# Reading a minibinder interface with MprA, substitution by substitution

The target is the transcriptional repressor MprA from Bacillota: MKPTINDQIAMYCNLLNEWYVAYAAYAKSMGLSNTALDILTTIYENPNCTQEDIAESCFLPKQTVNAVVTSFLKDGWVQLEELPSDRRNKTVNLTAEGLAKAREIMDKVHSCEITAMSQLTEDERDTLLKLTKTYIHKCSQAMAENIE

The starting design is an 89-residue minibinder: GVKELIDELEAVLGRPFREYLERKLRENGLTDVEGGPLTRDVFAVIRLAFNEYTEENAEMVAGDPELSRKVFRSFLKLAAIAEEFKRQR

Folding the sequences together gives this model.
């Protein structure tokens, strides 16, 4: 039987769920939830960010960000610093240990991504990106237009 | 508003999801929110709860093609709402 459009949407969703679970499982094997990994990556990429900046960037509840940052403080991966111009807000900065850990984790994740993408030919990668962009943009646009 | 979004997500994932979401809202100090507007803070908790619940129940979702489709559509709707909040900032 040929798959219907509904069947194809379901198959696509199942593949996205599988992909999502694989990332979560890998992060967990390294001691991090997906949420914690996102926060660590944000801190790594944005020197001198505040917890409010992290909550905005990751689109996470402030209490969730605080709990994760507190865990990173306890593990010795980050430190809080006051900005001279704004003592009300403390920045979250990686320690030397935290920087080394963040690099290790991101390199491991990136290596897996390269391995997977490299199993496709150049034409297959180009087609994947084009079709994924088209579908995601069309779906996102349709959903945005129907927010009341 | 908040009630409509929660009802929609409960229709997809069931009462166990609603109970999970209500606990997450309490943990974040957000009680009595259903009568009010969909604020950024409330929405962030709803989206986090949805993502966490679907991650923890991935096998249940994957084993049901109709549920998988509804979950994906909900994911896209939540992502679109998040983008709208980001643009308002």
């Amino acid at each position: 039987m040929k798959p219907t459009i509904n069947d194809q949407i379901a198959m696509y969703c199942n593949l996205l769920n599988e992909w999502y679970v694989a990332y979560a499982a890998y992060a967990k094997s390294m001691g991090l939830s997906n949420t914690a990994l996102d926060i660590l990556t944000t801190i790594y990429e944005n020197p001198n960010c505040t917890q409010e900046d992290i909550a905005e960037s990751c689109f996470l509840p402030k209490q969730t960000v605080n709990a994760v940052v507190t865990s990173f403080l306890k593990d010795g991966w980050v430190q809080l610093e006051e900005l001279p111009s704004d003592r009300r807000n403390k920045t979250v900065n990686l320690t030397a240990e935290g920087l080394a850990k963040a690099r290790e984790i991101m390199d491991k994740v990136h290596s897996c991504e390269i391995t997977a993408m490299s199993q496709l030919t150049e034409d297959e990668r180009d087609t994947l990106l084009k079709l994924t962009k088209t579908y995601i943009h069309k779906c996102s646009q349709a959903m945005a237009e129907n927010i009341e | 508003g908040v009630k409509e979004l929660i009802d929609e997500l409960e229709a997809v994932l069931g009462r166990p999801f609603r109970e999970y979401l209500e606990r997450k809202l309490r943990e974040n100090g957000l009680t009595d929110v259903e009568g009010g507007p969909l604020t950024r803070d409330v929405f962030a908790v709803i989206r986090l709860a949805f993502n966490e619940y679907t991650e923890e129940n991935a096998e249940m979702v994957a084993g049901d093609p109709e549920l998988s489709r509804k979950v994906f559509r909900s994911f896209l709707k939540l992502a679109a709402i998040a983008e709208e909040f980001k643009r308002q900032r």

The site has two main patches. One centres on the target loop F59, L60 and P61, flanked by helical residues including E56, Q63 and T64. The other is a helical face of the target that presents C13, N14, L16, N17, Y20 and V21. The binder reaches both with helices 3 and 4.

All structures and binding outcomes here are computed predictions, and none is an experimental measurement. Each step makes substitutions in the binder and is compared with the reference, meaning the best design so far.

## Step 1: E27R and E55D

In the binder, E27 on helix 2 grazes target Q63, while E55 on helix 3 lies against target Y20 and hydrogen-bonds to it. The double variant is predicted to bind far worse, so the starting design remains the reference.

No reliable complex emerges, which leaves no new contacts to inspect. Reversing one charge, shortening the other side chain, or both together could be responsible.

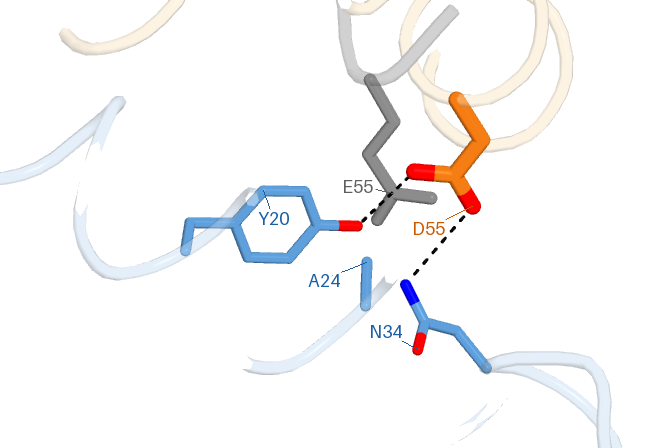
Binder E55D near target Y20, A24 and N34, with the old side chain in gray, the new one in orange and target residues in blue. These views use one predicted model apiece and draw its polar contacts as dashes; the text counts only contacts that most of the models share.

## Step 2: E27H and F72M

The marginal E27 changes again, along with F72 on helix 4, which rests on target C13 and L16. For this pair, predicted binding is steady, and the reference stands.

H27 still only brushes target Q63. M72 keeps the phenylalanine's partners and also reaches target N17, suggesting that a flexible hydrophobic side chain can stand in for the ring.

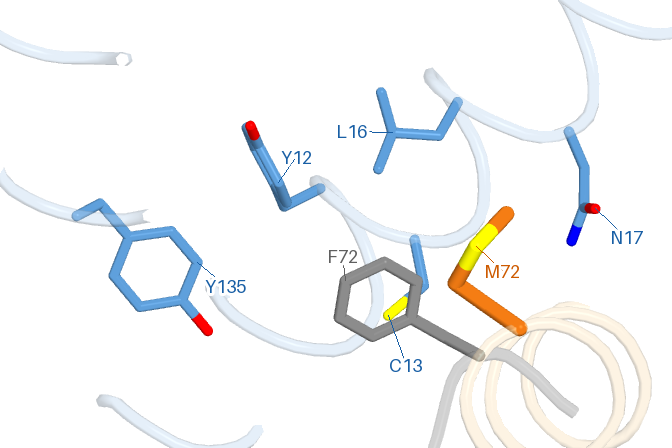
Binder F72M with target C13, L16 and N17 among its neighbours.

## Step 3: R40V and A62L

Both positions are on helix 3: R40 leans on target E56 and F59, and A62 just reaches target N14. Checked in silico, the pair looks like a wash and is not kept.

V40 has no lasting contact with the target. L62 meets target N17, E18 and V21, with a backbone hydrogen bond to N14. A loss at one patch may be cancelling a gain at the other.

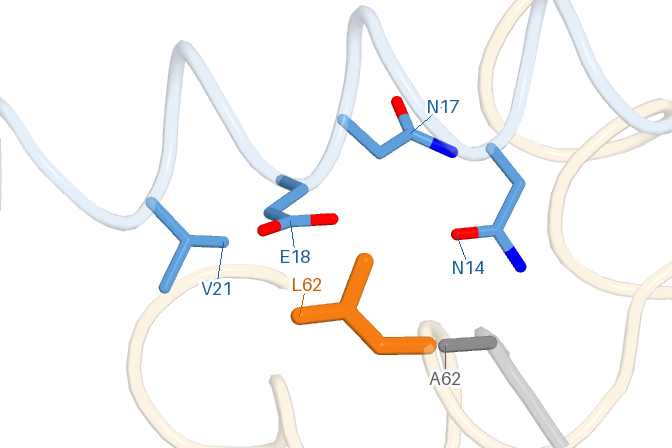
Binder A62L beside target N14, N17, E18 and V21.

## Step 4: R40N and E55W

This step replaces R40, which contacts target E56 and F59, and E55, the hydrogen-bond partner of target Y20. The variant is expected to bind far worse and is dropped.

Its placement on the target is too uncertain to interpret. Asparagine lacks arginine's reach and charge, and tryptophan is much bulkier than glutamate, so either could contribute.

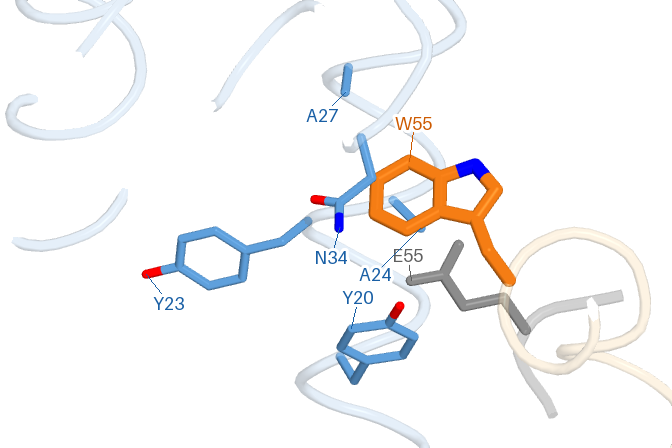
Binder E55W with nearby target residues including Y20, A24 and N34.

## Step 5: R40L and K86R

R40 on helix 3 and K86 on helix 4 both touch target F59, and R40 also meets target E56. For this combination, computed binding is lower, and the reference is unchanged.

Again there is no dependable bound structure. K86R preserves a positive charge whereas R40L removes one beside an acidic target residue, making R40L the likelier suspect, though it is not tested alone.

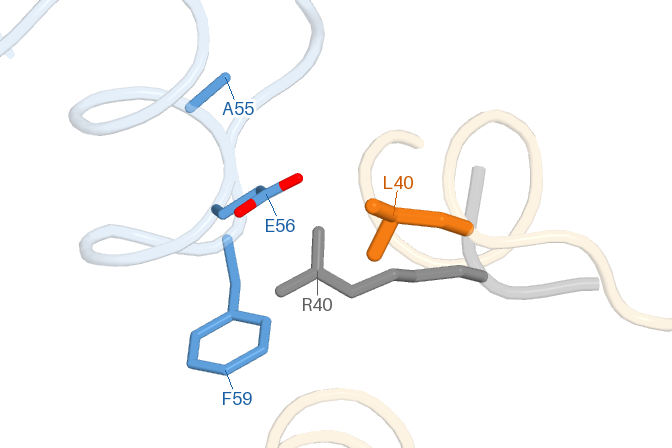
Binder R40L near target A55, E56 and F59.

## Step 6: F43D

F43 on binder helix 3 sits against another aromatic residue, target F59. Checked computationally, aspartate here looks like a large downgrade and is not carried forward.

The binder has no convincing docked position to explain this. A plausible reason is that a carboxylate pressed against a phenyl ring gives up water without gaining a good polar partner.

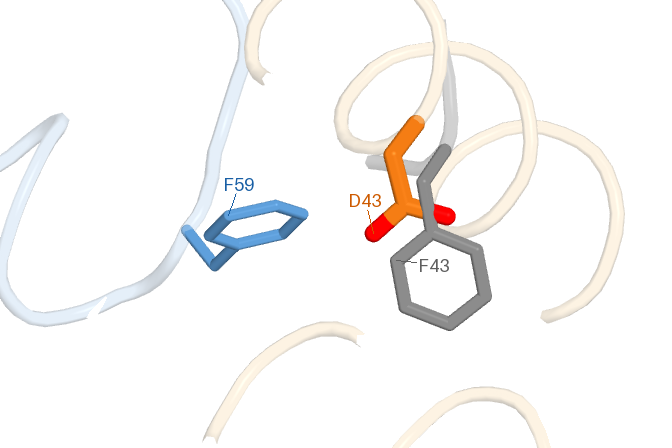
Binder F43D next to target F59.

## Step 7: F43A

The same F43, lying against target F59, now shrinks to a methyl side chain. The F43A variant is predicted to bind far better and becomes the reference.

A43 still touches target F59, while binder K86 leaves that ring and hydrogen-bonds to the backbone of target S57. The likely reading is that phenylalanine crowds the target loop. Alanine would relieve the crowding while staying nonpolar, which aspartate does not.

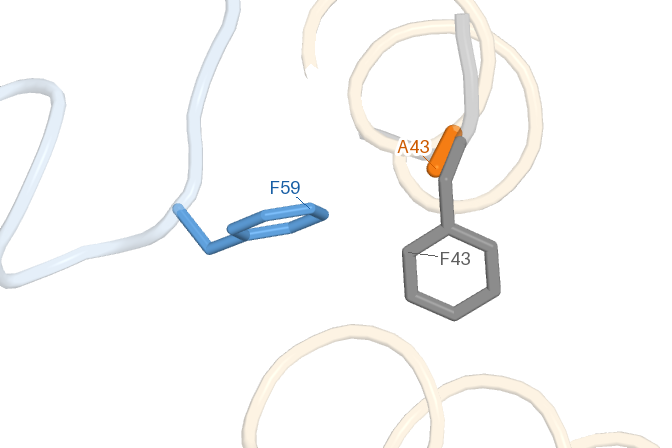
Binder F43A next to target F59.

## Step 8: A44I

The adjacent A44 nestles against target F59, L60 and P61. For A44I, modelled binding is much lower, so alanine stays.

I44 touches the same loop residues, but binder V45 loses target P61 and binder L48 loses target T64, while binder K86 returns to target F59. The larger, branched side chain probably props helix 3 away from the loop.

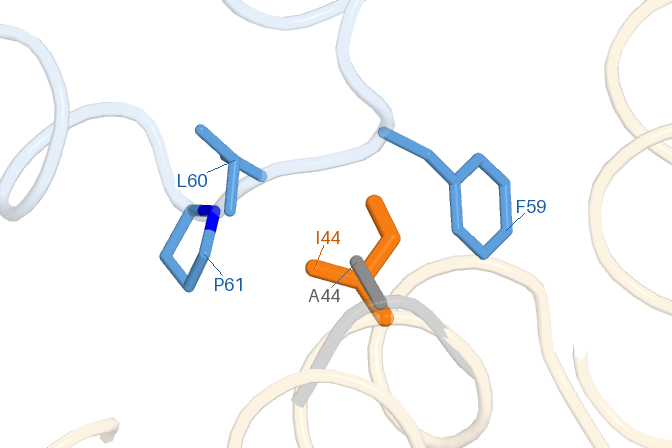
Binder A44I against target F59, L60 and P61.

## Step 9: A43L and A82P

A43 on helix 3 and A82 on helix 4 both contact target F59. In silico this looks like a major downgrade, and the F43A design remains the reference.

Both new residues still meet target F59, joined by binder R47. However, binder K86 loses its hydrogen bond to target S57, and binder R69 loses contact with target C13. Leucine may restore the crowding, and proline may distort helix 4 because it lacks a backbone NH. The two effects cannot be separated here.

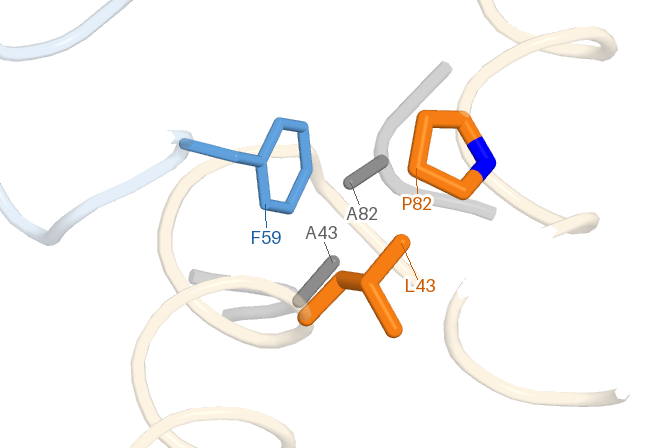
Binder A43L and A82P around target F59.

## Step 10: E27L and R47F

In the current reference, E27 has a backbone hydrogen bond with target Q63, and R47 on helix 3 skims target C58 and F59. The variant is predicted to bind about equally and is not adopted.

L27 keeps only a glancing contact with target Q63, while F47 settles against target F59. These changes may offset each other, or neither may matter much.

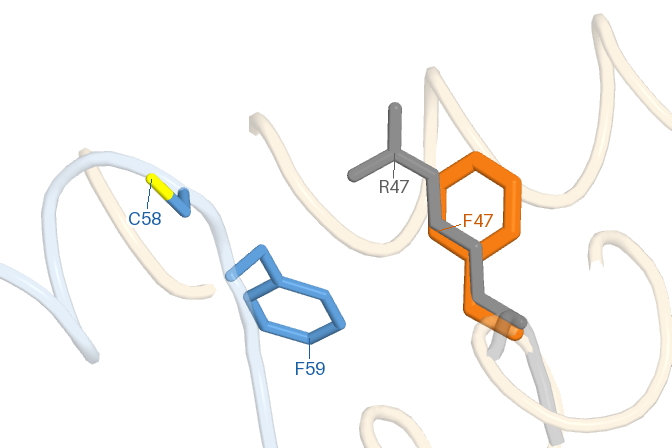
Binder R47F beside target C58 and F59.

## Step 11: N28H and F85L

N28 on helix 2 lightly touches target P61 and Q63, and F85 on helix 4 rests on target F59. For this pair, computed binding is steady, so the reference holds.

H28 sits more fully against target P61 and Q63 and hydrogen-bonds to target T64. L85 retains target F59, which binder K86 now touches too, and binder S68 gains a hydrogen bond to target N17. The added contacts do not explain the flat result, though losing the larger ring could carry a cost.

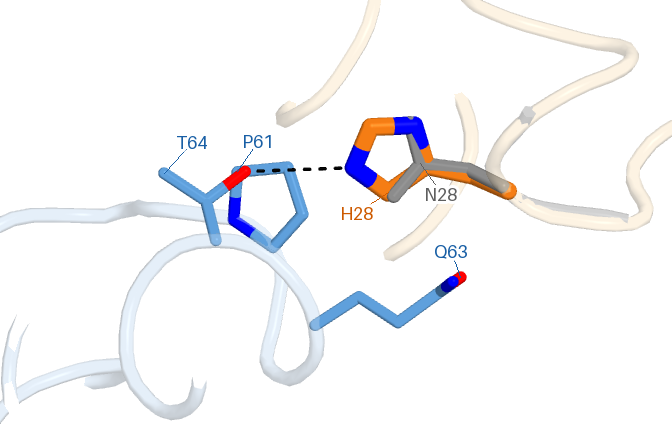
Binder N28H near target P61, Q63 and T64.

## Step 12: N28H and F75R

N28, at the fringe of target P61 and Q63, now changes together with F75, a helix 4 residue with no consistent target contact. Checked in silico, this looks like an upgrade, and both substitutions join F43A in the reference.

H28 repeats its contacts, including the hydrogen bond to target T64. R75 hydrogen-bonds to target N17 and lies along target Y20, a setting that suits arginine's long chain and polar tip. Comparison with step 11 points toward F75R, but neither substitution is tested alone.

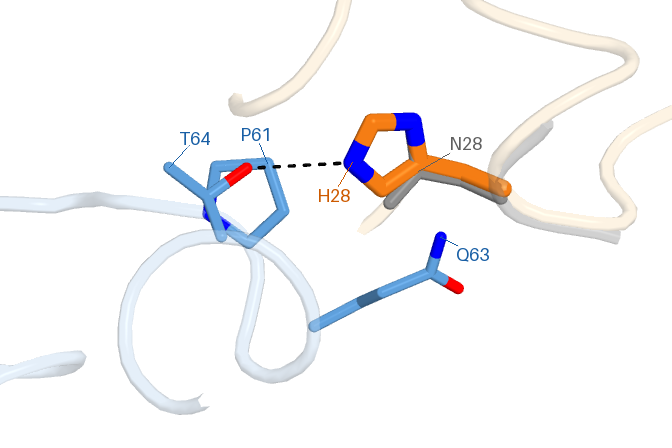
Binder N28H shown with target P61, Q63 and T64.

## Step 13: A62L and P65L

A62 on helix 3 makes only slight contact with target N14, and P65, early in helix 4, has no stable target partner. The variant is expected to bind better, and both leucines are carried forward.

L62 covers target N17, E18 and V21, and L65 reaches target M11 and N14. The gain plausibly comes from burying more of this helical face, since leucine can rest on the carbon portions of polar residues as well as on hydrophobic ones. Each leucine's share is unresolved.

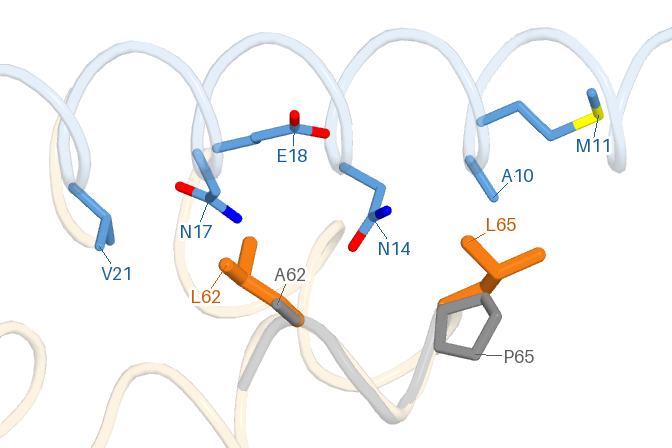
Binder A62L and P65L facing target M11, N14, N17, E18 and V21.

## Step 14: R40A and K86I

R40 now forms a salt bridge with target E56, hydrogen-bonds to the backbone of target A55 and touches target F59. K86 hydrogen-bonds to the backbone of target S57. For this pair, predicted binding is lower, and both basic residues stay.

A40 hardly reaches target F59, while I86 lies against it. Neither side chain can replace the polar interactions, which probably explains the decline.

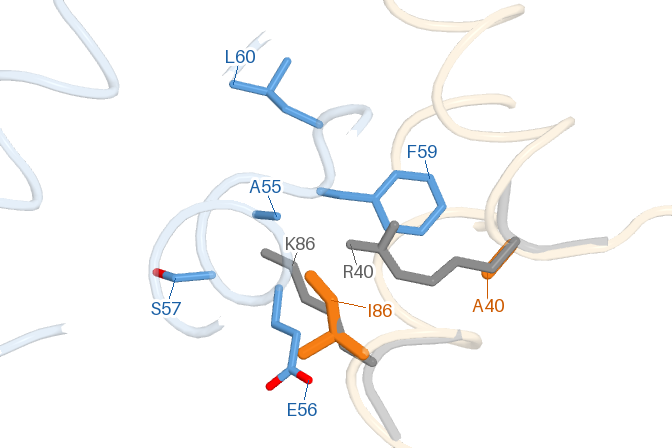
Binder R40A and K86I near target A55, E56, S57 and F59.

## Step 15: L48W and S68H

L48 on helix 3 contacts target P61 and T64. S68 on helix 4 sits against target N14 and hydrogen-bonds to it, with a backbone hydrogen bond to target N17. Computationally, the variant looks like a severe downgrade and is set aside.

W48 keeps the leucine's partners and adds target L60 and T35, hydrogen-bonding to the latter. H68 bonds to target N17 but gives up N14. Other contacts appear, including binder E52 with target T35, yet binder A58, L62 and L65 lose target V21, N17 and M11, respectively. The extra bulk may shift the binder out of its fit along the helical face.

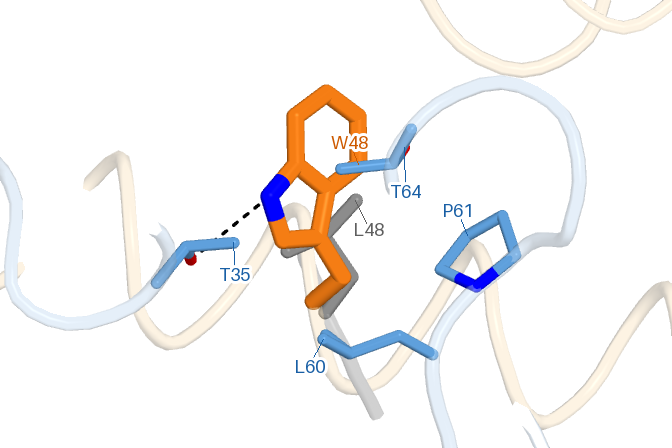
Binder L48W among target T35, L60, P61 and T64.

## Step 16: N51L

N51 on helix 3 makes only passing contact with target Y20. The N51L variant is predicted to bind about equally, so the reference keeps asparagine.

L51 finds no persistent target partner. Added hydrophobicity presumably offers little where there is no target surface to cover.

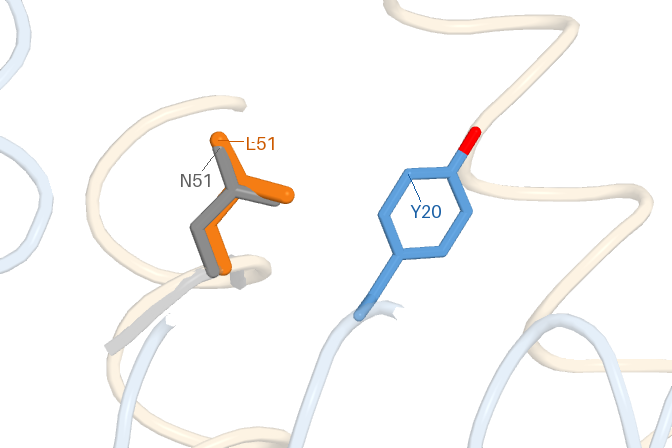
Binder N51L near target Y20.

## Step 17: E55D and F72V

E55 hydrogen-bonds to target Y20 and N34 and lies against target Y20 and A24. F72 rests on target C13 and L16. For this pair, modelled binding is steady, and neither substitution is kept.

D55 loses the hydrogen bonds and only brushes target A24 and N34. V72 preserves the hydrophobic contacts, and binder V61 picks up target N17. Set against step 1, this suggests that E27R causes the trouble there, or that the broader interface now tolerates a shorter acid.

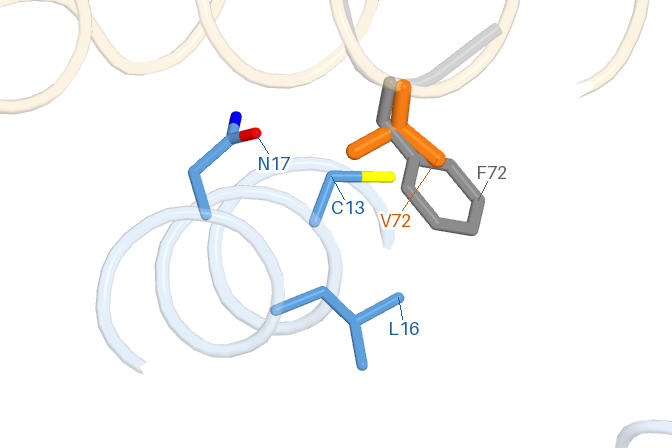
Binder F72V beside target C13, L16 and N17.

## The final design and what MprA wants

The best design is the step 13 reference, which carries N28H, F43A, A62L, P65L and F75R. It is predicted to bind far better than the start, with a confidently modelled interface.

Its sequence is: GVKELIDELEAVLGRPFREYLERKLREHGLTDVEGGPLTRDVAAVIRLAFNEYTEENAEMVLGDLELSRKVFRSRLKLAAIAEEFKRQR

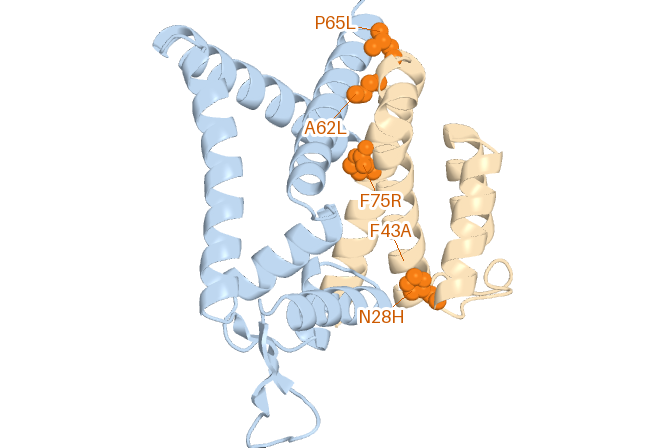
The whole final complex, with the target in pale blue, the binder in pale orange and side chains that differ from the start as orange spheres.

At the target's F59 to P61 loop, the predictions favor small nonpolar side chains at binder positions 43 and 44. Alanine at both is the best-supported lesson, since single substitutions test it. Binder V45, L48, A82 and F85 supply the surrounding hydrophobic contacts. At the rim, the favored design uses long basic residues, R40, K86 and R89, against target A55 to S57, and H28 to hydrogen-bond with target T64.

Along the target's helical face, the predictions favor leucines at binder positions 62 and 65, a small polar residue at 68 and arginine at 75, although this evidence comes from paired substitutions. Binder position 72 appears to accept hydrophobic side chains of several sizes.

The predictions argue against bulk at binder position 43 or 44 and an acid at 43. With less certainty, they also discourage proline at 82, enlarging 48 and 68 together, and removing the positive charges at 40 and 86.